A binder to this site on a glutaredoxin domain-containing protein from Saprolegniaceae faced a mixed chemical problem. An exposed aromatic ring lay among polar loops and charges of both signs, and any polar group covered along with it would lose contact with water. The structures and binding effects described here, however plausible, were all predicted rather than measured.

Target sequence: MMHSIALSRKVVAAACRRMHMEASSSDVTKSAVKELIGASQVVLFSKSYCQFSERVKELFEDMDIQSLTIELDDLDEGAHIQDALRDMTQQCTIPNVFINGKHIGGCESVMKLVKANKLMDTISGDEQAPAHHG

Starting minibinder, 92 residues: NEEDTEEDKEKIRQALYLLEQQNAGALVGGFIIFLELSMDQQQRVYNKLSEKYGPENEYLKAFREAVKKWLNTDDPEEAIKVLEKELKKVEQ

A model of the two together, with the target as the first chain:
């Protein structure tokens, strides 16, 4: 929905402003990145010229998956965000995908979930498996 | 990454060296090595080249078309053919 996208853009702008005001603070950047990761059910850290990112975007579009896409090459804070993602996840590459706040990985990880027929389960809330007596 | 073998690290270095040479022969050779890498390793090589040369470099444009074909078809031979075709346009 267009409203969901507009709210997500406000969250991105606020996080970028905070990172800019605190100039190069690693802890502030990591805090802002965690906020971004939580801003949407599906979050894609991307660059506009990256074919691997484009492949993930096309896959999401084909499956009617809406994502908050953060184009790092459009942000002054982009390099700092990538550094924080590397520290937090051990992944230094783009695309970098999070679903329901969990680190999924890059293009290969997404494609493996699709091949295993588990991507939609992951998005739909598989992280909260139905409770049963136990 | 921690899962790279020493052989993988050497392939990554060789692919980057060849892909940075800005000529058709080296790009084809580098791309063949690139295709032997895992997709995560491919992302690292691709990301680094894109940062170094930017989107307007004609050799990288050819490389991007080949990567696009590779990702869409999972067919190394078709991707190499695309690269060779695009490189003929660059070096005409």
């Amino acid at each position: 929905m267009m409203h969901s996208i507009a709210l997500s853009r406000k969250v991105v702008a606020a996080a970028c402003r905070r990172m800019h005001m605190e100039a190069s603070s690693s802890d502030v950047t990591k805090s802002a990145v965690k906020e971004l990761i939580g801003a949407s059910q599906v979050v894609l850290f991307s660059k506009s010229y990256c074919q691997f990112s484009e492949r993930v975007k096309e896959l999401f579009e084909d499956m009617d998956i809406q994502s908050l896409t953060i184009e790092l090459d459009d942000l002054d804070e982009g390099a700092h965000i990538q550094d924080a993602l590397r520290d937090m996840t051990q992944q230094c590459t783009i695309p970098n995908v999070f679903i329901n706040g969990k680190h999924i990985g890059g293009c290969e990880s997404v494609m493996k979930l699709v091949k295993a027929n588990k991507l939609m389960d992951t998005i739909s809330g598989d992280e909260q498996a139905p409770a049963h007596h136990g | 990454n921690e899962e790279d073998t020493e052989e993988d690290k050497e392939k990554i270095r060789q692919a980057l060296y060849l892909l940075e040479q800005q000529n058709a022969g080296a790009l084809v050779g580098g791309f063949i090595i690139f295709l032997e890498l895992s997709m995560d390793q491919q992302q690292r090589v691709y990301n680094k080249l894109s940062e170094k040369y930017g989107p307007e470099n004609e050799y990288l444009k050819a490389f991007r078309e080949a990567v696009k074909k590779w990702l869409n078809t999972d067919d190394p031979e078709e991707a190499i053919k695309v690269l060779e075709k695009e490189l003929k346009k660059v070096e005409q």

The binder met the target mainly through helices 3 and 4. Each variant was made from, and compared with, the best design so far, called the template.

## Variant 1: F34I+Y46Q

F34I+Y46Q lowered predicted affinity. Both original rings, on helices 2 and 3, had touched target F52, and Y46 had also hydrogen-bonded to the backbone of target Y49 and Q51. Lost aromatic packing was a plausible cause, but the variant could not be placed reliably on the target.

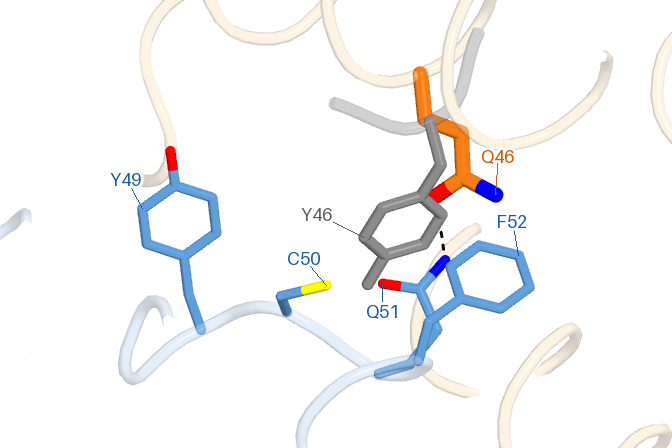
Y46Q beside target Y49, Q51 and F52, with the old side chain gray, the new one orange and target residues blue. These views use one predicted model apiece and draw its polar contacts as dashes; some don't hold up in repeat predictions, and the text doesn't count them.

## Variant 2: M39H

M39H was predicted to bind far worse. On helix 3, the methionine had lain against target F52, C107, E108 and M111. No dependable binding geometry emerged for histidine, suggesting that a rigid, polar ring was a poor substitute for a flexible, nonpolar chain.

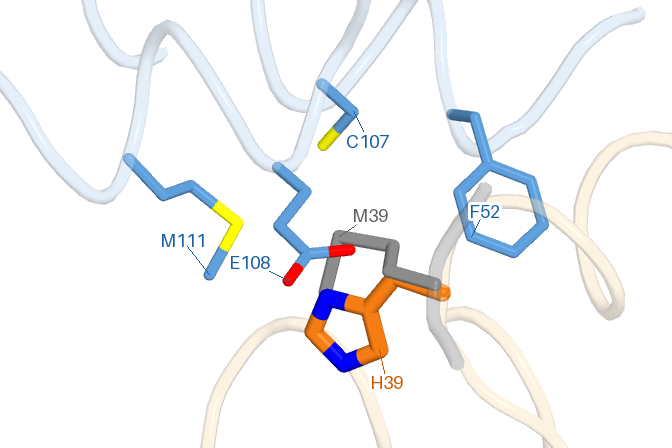
M39H with target F52, C107, E108 and M111.

## Variant 3: Y46L+L71I

Y46L+L71I brought a large predicted loss. Both positions had rested against target Q51 and F52. Leucine lacked tyrosine's ring and hydroxyl, while isoleucine moved a branch closer to the backbone of helix 4. Either could have spoiled the fit, and the new contacts were uncertain.

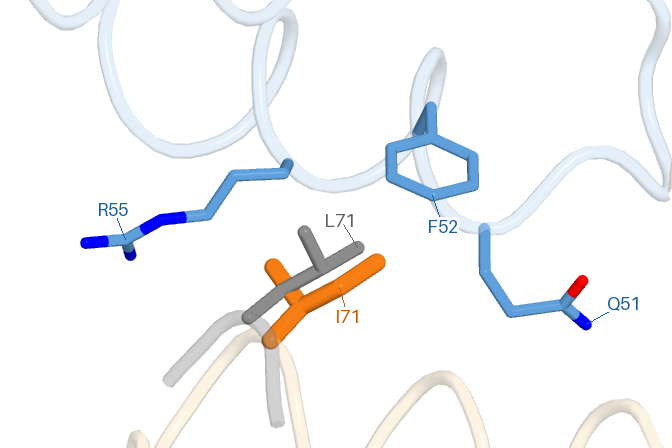
L71I with target Q51, F52 and R55.

## Variant 4: D40H+Q42V

With D40H+Q42V, predicted affinity was much lower. On helix 3, D40 had made a backbone hydrogen bond with target E108 despite their like charges, and Q42 had touched target F52. The complex was too uncertain to interpret, although valine's poor helix propensity may have contributed.

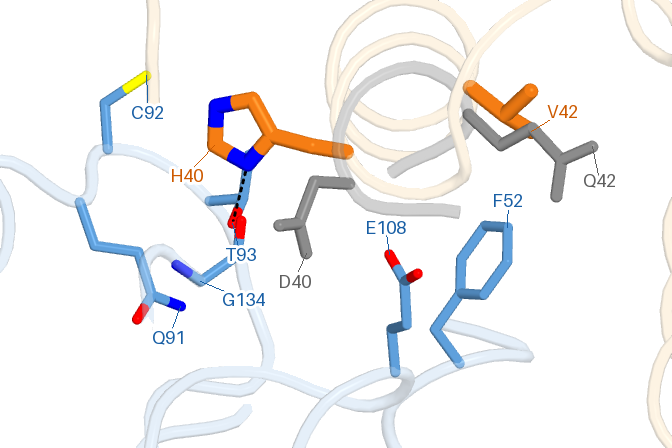
D40H+Q42V near target F52, T93 and E108.

## Variant 5: Q43E

Q43E greatly increased predicted affinity and became the template. The glutamine on helix 3 had hydrogen-bonded to target T93 and the backbone of C107. Glutamate stayed against target F52 but bonded to the backbone of both C107 and E108. These residues began a target helix, where free amide groups and a partial positive charge probably favored a carboxylate.

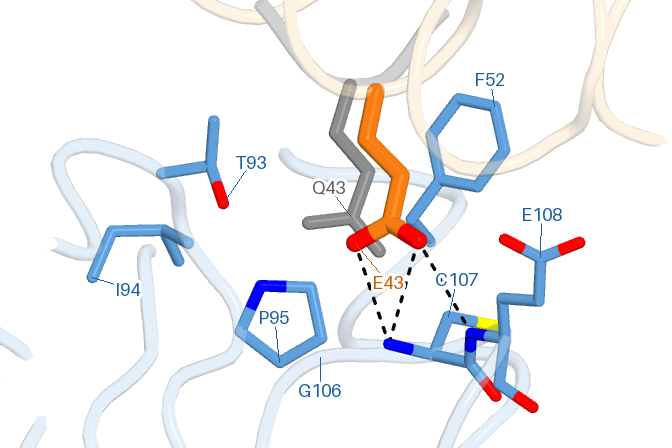
Q43E with target F52, T93, C107 and E108.

## Variant 6: E43Q+N47E

E43Q+N47E was predicted to be deleterious. Binder position 43 gave up its bonds to the start of the target helix. One turn along, E47 paired with target K47 and bonded to Q82, but lost asparagine's bond to the target I94 backbone. The new interactions apparently did not repay those lost.

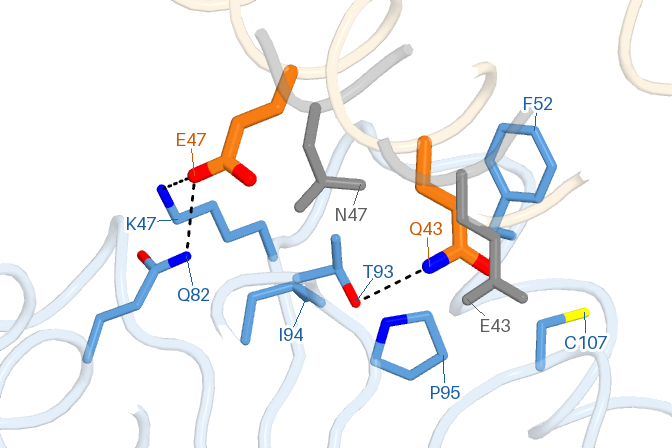
E43Q+N47E with target K47, Q82, T93, I94 and C107.

## Variant 7: E51K+P55E

Predicted affinity decreased sharply with E51K+P55E. Binder E51, on helix 3, had grazed target K47 and Q82, whereas lysine found no stable partner. Loop position 55 touched target Y49 before and after, and binder E43 lost its bond to target E108. Repulsion from target K47 was one possible cause.

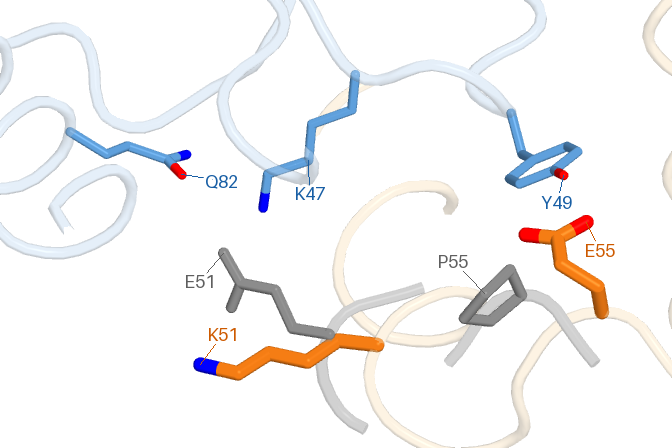
E51K+P55E with target K47, Y49 and Q82.

## Variant 8: M39Y

M39Y was predicted to be strongly deleterious. Tyrosine kept contact with target E108 and M111 but not F52 or C107, and binder E43 lost its bond to the E108 backbone. As with histidine, a ring seemed unable to fit where methionine had.

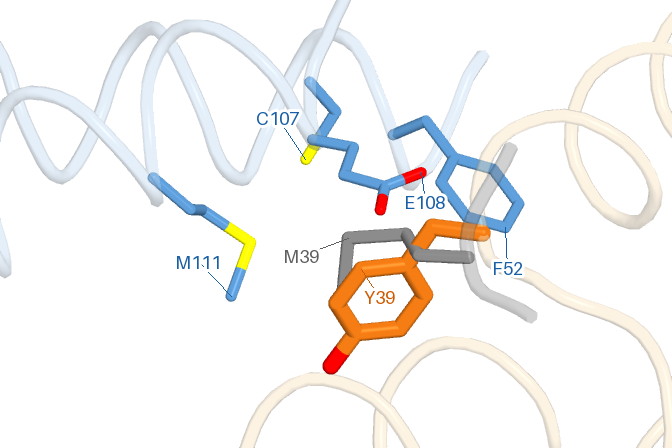
M39Y with target F52, C107, E108 and M111.

## Variant 9: N47M+K68I

N47M+K68I was predicted to bind worse. Methionine spread across target K47, Y49, C50 and I94 but lost the hydrogen bond to the I94 backbone. On helix 4, isoleucine touched target Q51 as lysine had. Broader packing may have been a poor trade for a specific bond, though neither substitution was isolated.

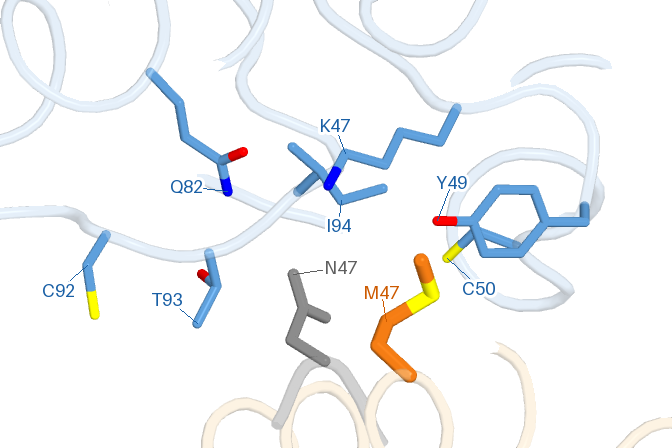
N47M with target K47, Y49, C50 and I94.

## Variant 10: E51K

E51K alone produced a large predicted loss, so it could have accounted for variant 7. Only marginal contacts with target K47 and Q82 disappeared, too little to explain the size of the effect. Charges act beyond touching distance, however, and the new lysine may have repelled target K47.

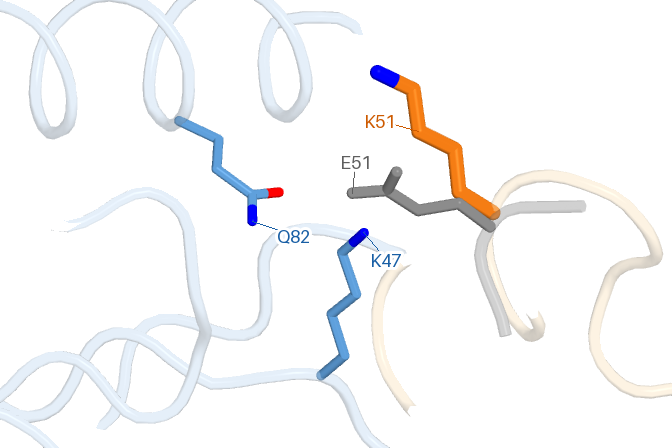
E51K with target K47 and Q82.

## Variant 11: K68S

Predicted affinity was lower with K68S. Lysine had lain against target Q51, which the short serine scarcely reached. Reduced packing, or serine's weaker support for helix 4, could have been responsible.

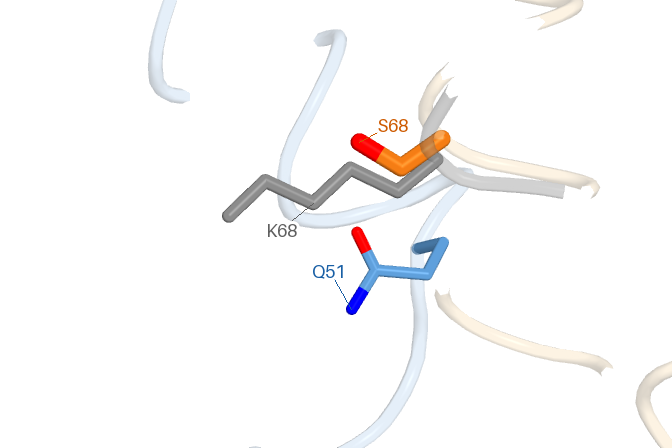
K68S with target Q51.

## Variant 12: D40Y+N47H

D40Y+N47H was predicted to bind much worse. Position 40 lost its backbone hydrogen bond with target E108, and the tyrosine only brushed the surface. Histidine still touched target T93 but no longer bonded to I94. Both larger side chains thus came at the cost of a hydrogen bond, and either might have driven the result.

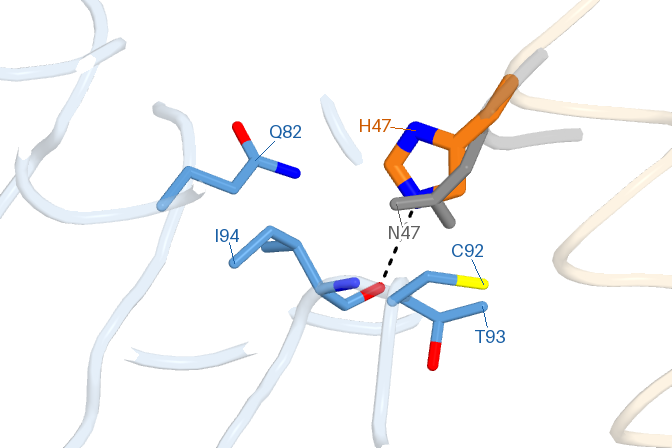
N47H with target T93 and I94.

## Variant 13: Y46I+R64L

Y46I+R64L decreased predicted affinity steeply and yielded no trustworthy complex. Binder R64, on helix 4, had only skimmed target Y49 and Q51, whereas Y46 had bonded to their backbones and covered target F52. The tyrosine was the likelier cause, although it was not replaced alone.

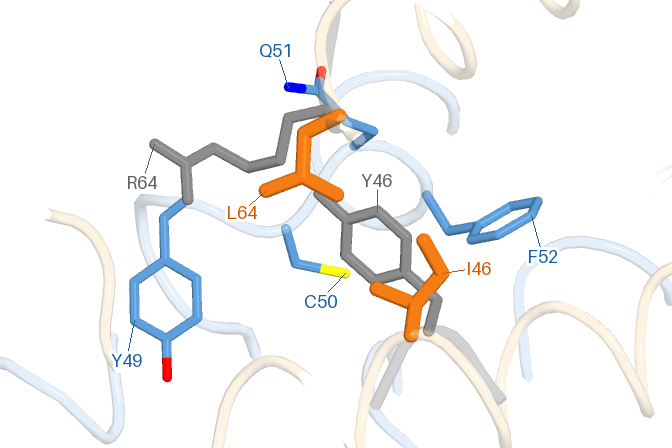
Y46I+R64L with target Y49, C50, Q51 and F52.

## Variant 14: R64A+N72R

R64A+N72R gave a large predicted gain, and both substitutions joined Q43E in the template. On helix 4, N72 had hardly reached target R55 and E58, but the longer arginine formed a salt bridge with E58. Position 64 remained peripheral. The bridge was an appealing explanation, though a contribution from R64A could not be excluded.

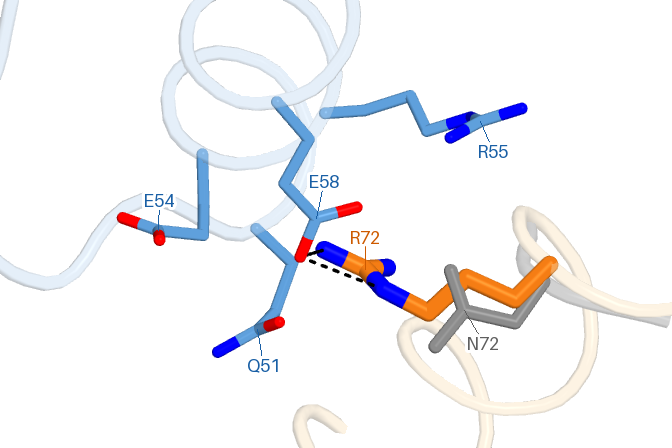
N72R with target E54, R55 and E58.

## Variant 15: N47A+S50N

For N47A+S50N, predicted affinity was lower. Alanine lost the packing against target T93 and I94 and the bond to the I94 backbone. Binder E51 also lost the links to target K47 and Q82 that it had in this template. Closer contact between binder N50 and target Y49 apparently did not compensate.

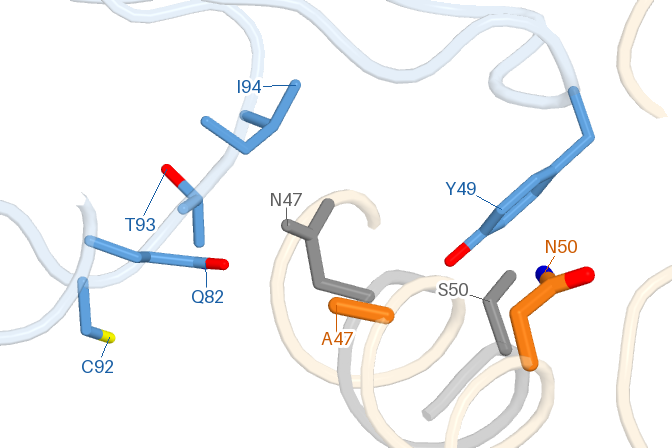
N47A+S50N with target Y49, T93 and I94.

## Variant 16: K68R

K68R was predicted to be neutral and was not kept. Arginine lay against target Q51 as lysine had, consistent with their similar length and charge. Binder E51 lost its hydrogen bond to target Q82 at no evident net cost.

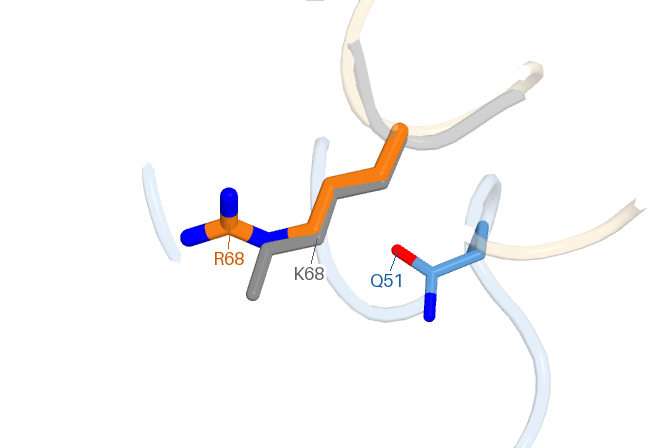
K68R with target Q51.

## Variant 17: L27M+K68R

L27M+K68R left predicted affinity about the same, and the template stood. Neither leucine nor methionine at position 27, on helix 2, made lasting contact with the target, while R68 again preserved the packing against target Q51.

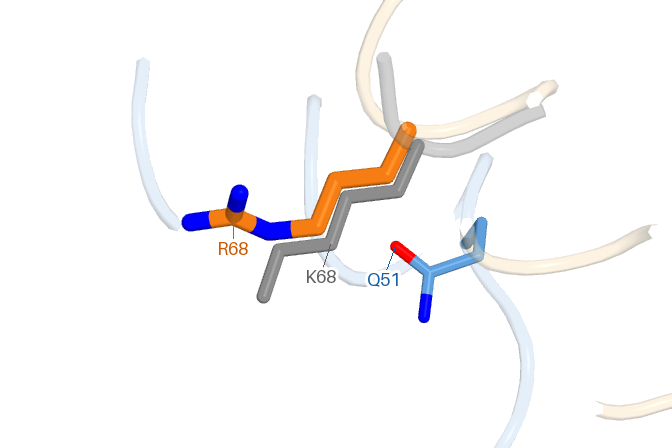
K68R beside target Q51.

## Variant 18: E51Q+K68Y

A predicted loss followed E51Q+K68Y. Neutralizing binder position 51 removed its salt bridge with target K47 and its bond to Q82. The new tyrosine still touched target Q51, but binder Y46 lost its bond to that residue's backbone. The result fitted a preference for an acid at binder position 51, without isolating it.

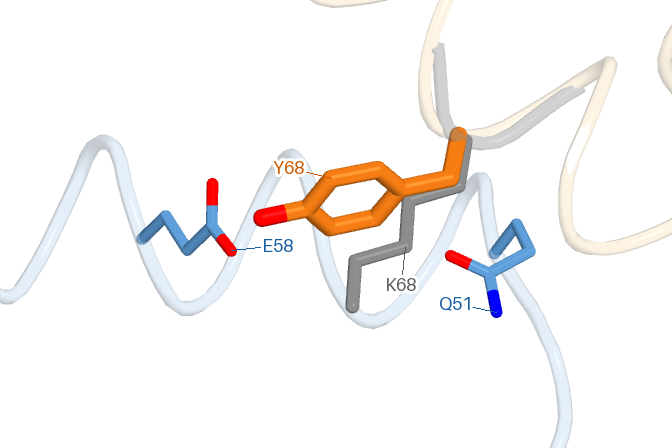
K68Y with target Q51 and E58.

## Variant 19: E43Q+R72N

E43Q+R72N was predicted to bind far worse. Glutamine bonded to target T93 and the backbone of I94 and C107, but no longer to E108, and asparagine gave up the salt bridge with target E58. Together, these reversions suggested that well-placed charges offered more than neutral amides could.

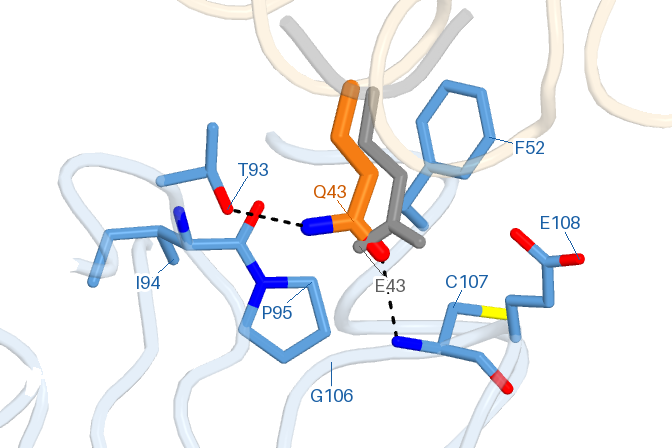
E43Q with target T93, I94, C107 and E108.

## What the predictions favored

The best design was variant 14, carrying Q43E+R64A+N72R. It had a confidently modelled interface and was predicted to bind far better than the starting design.

Final sequence: NEEDTEEDKEKIRQALYLLEQQNAGALVGGFIIFLELSMDQQERVYNKLSEKYGPENEYLKAFAEAVKKWLRTDDPEEAIKVLEKELKKVEQ

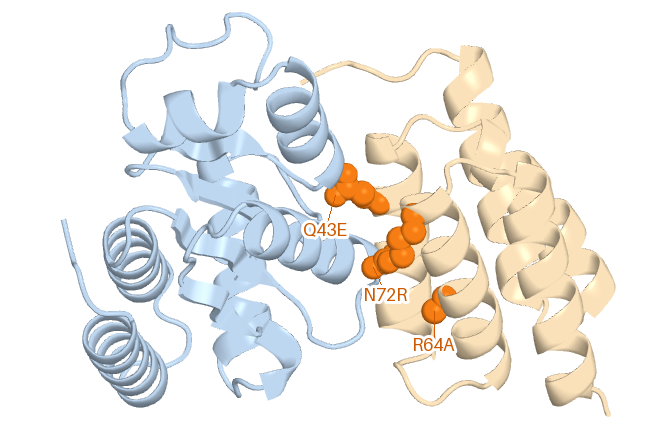
The final complex, with the target pale blue, the binder pale orange and the side chains of Q43E+R64A+N72R as orange spheres.

The predictions favored a largely nonpolar cover over target F52, supplied by binder F34, M39, Y46, V67 and L71 with help from Q42. Position 39 did best with flexible methionine. Position 46 appeared to need tyrosine's combination of packing and hydrogen bonding, though it was only replaced alongside other substitutions.

Around this core, they favored specific polar partners on the binder: most clearly glutamate at 43 for the start of the target helix, then asparagine at 47 for the target I94 backbone, an acid at 51 near target K47, and arginine at 72 for target E58, introduced together with alanine at 64. Either lysine or arginine served at 68. The changes to avoid, on these predictions, were rings at 39, lysine at 51, serine at 68 and, less certainly, replacing Y46 or N47 or placing a ring at 40.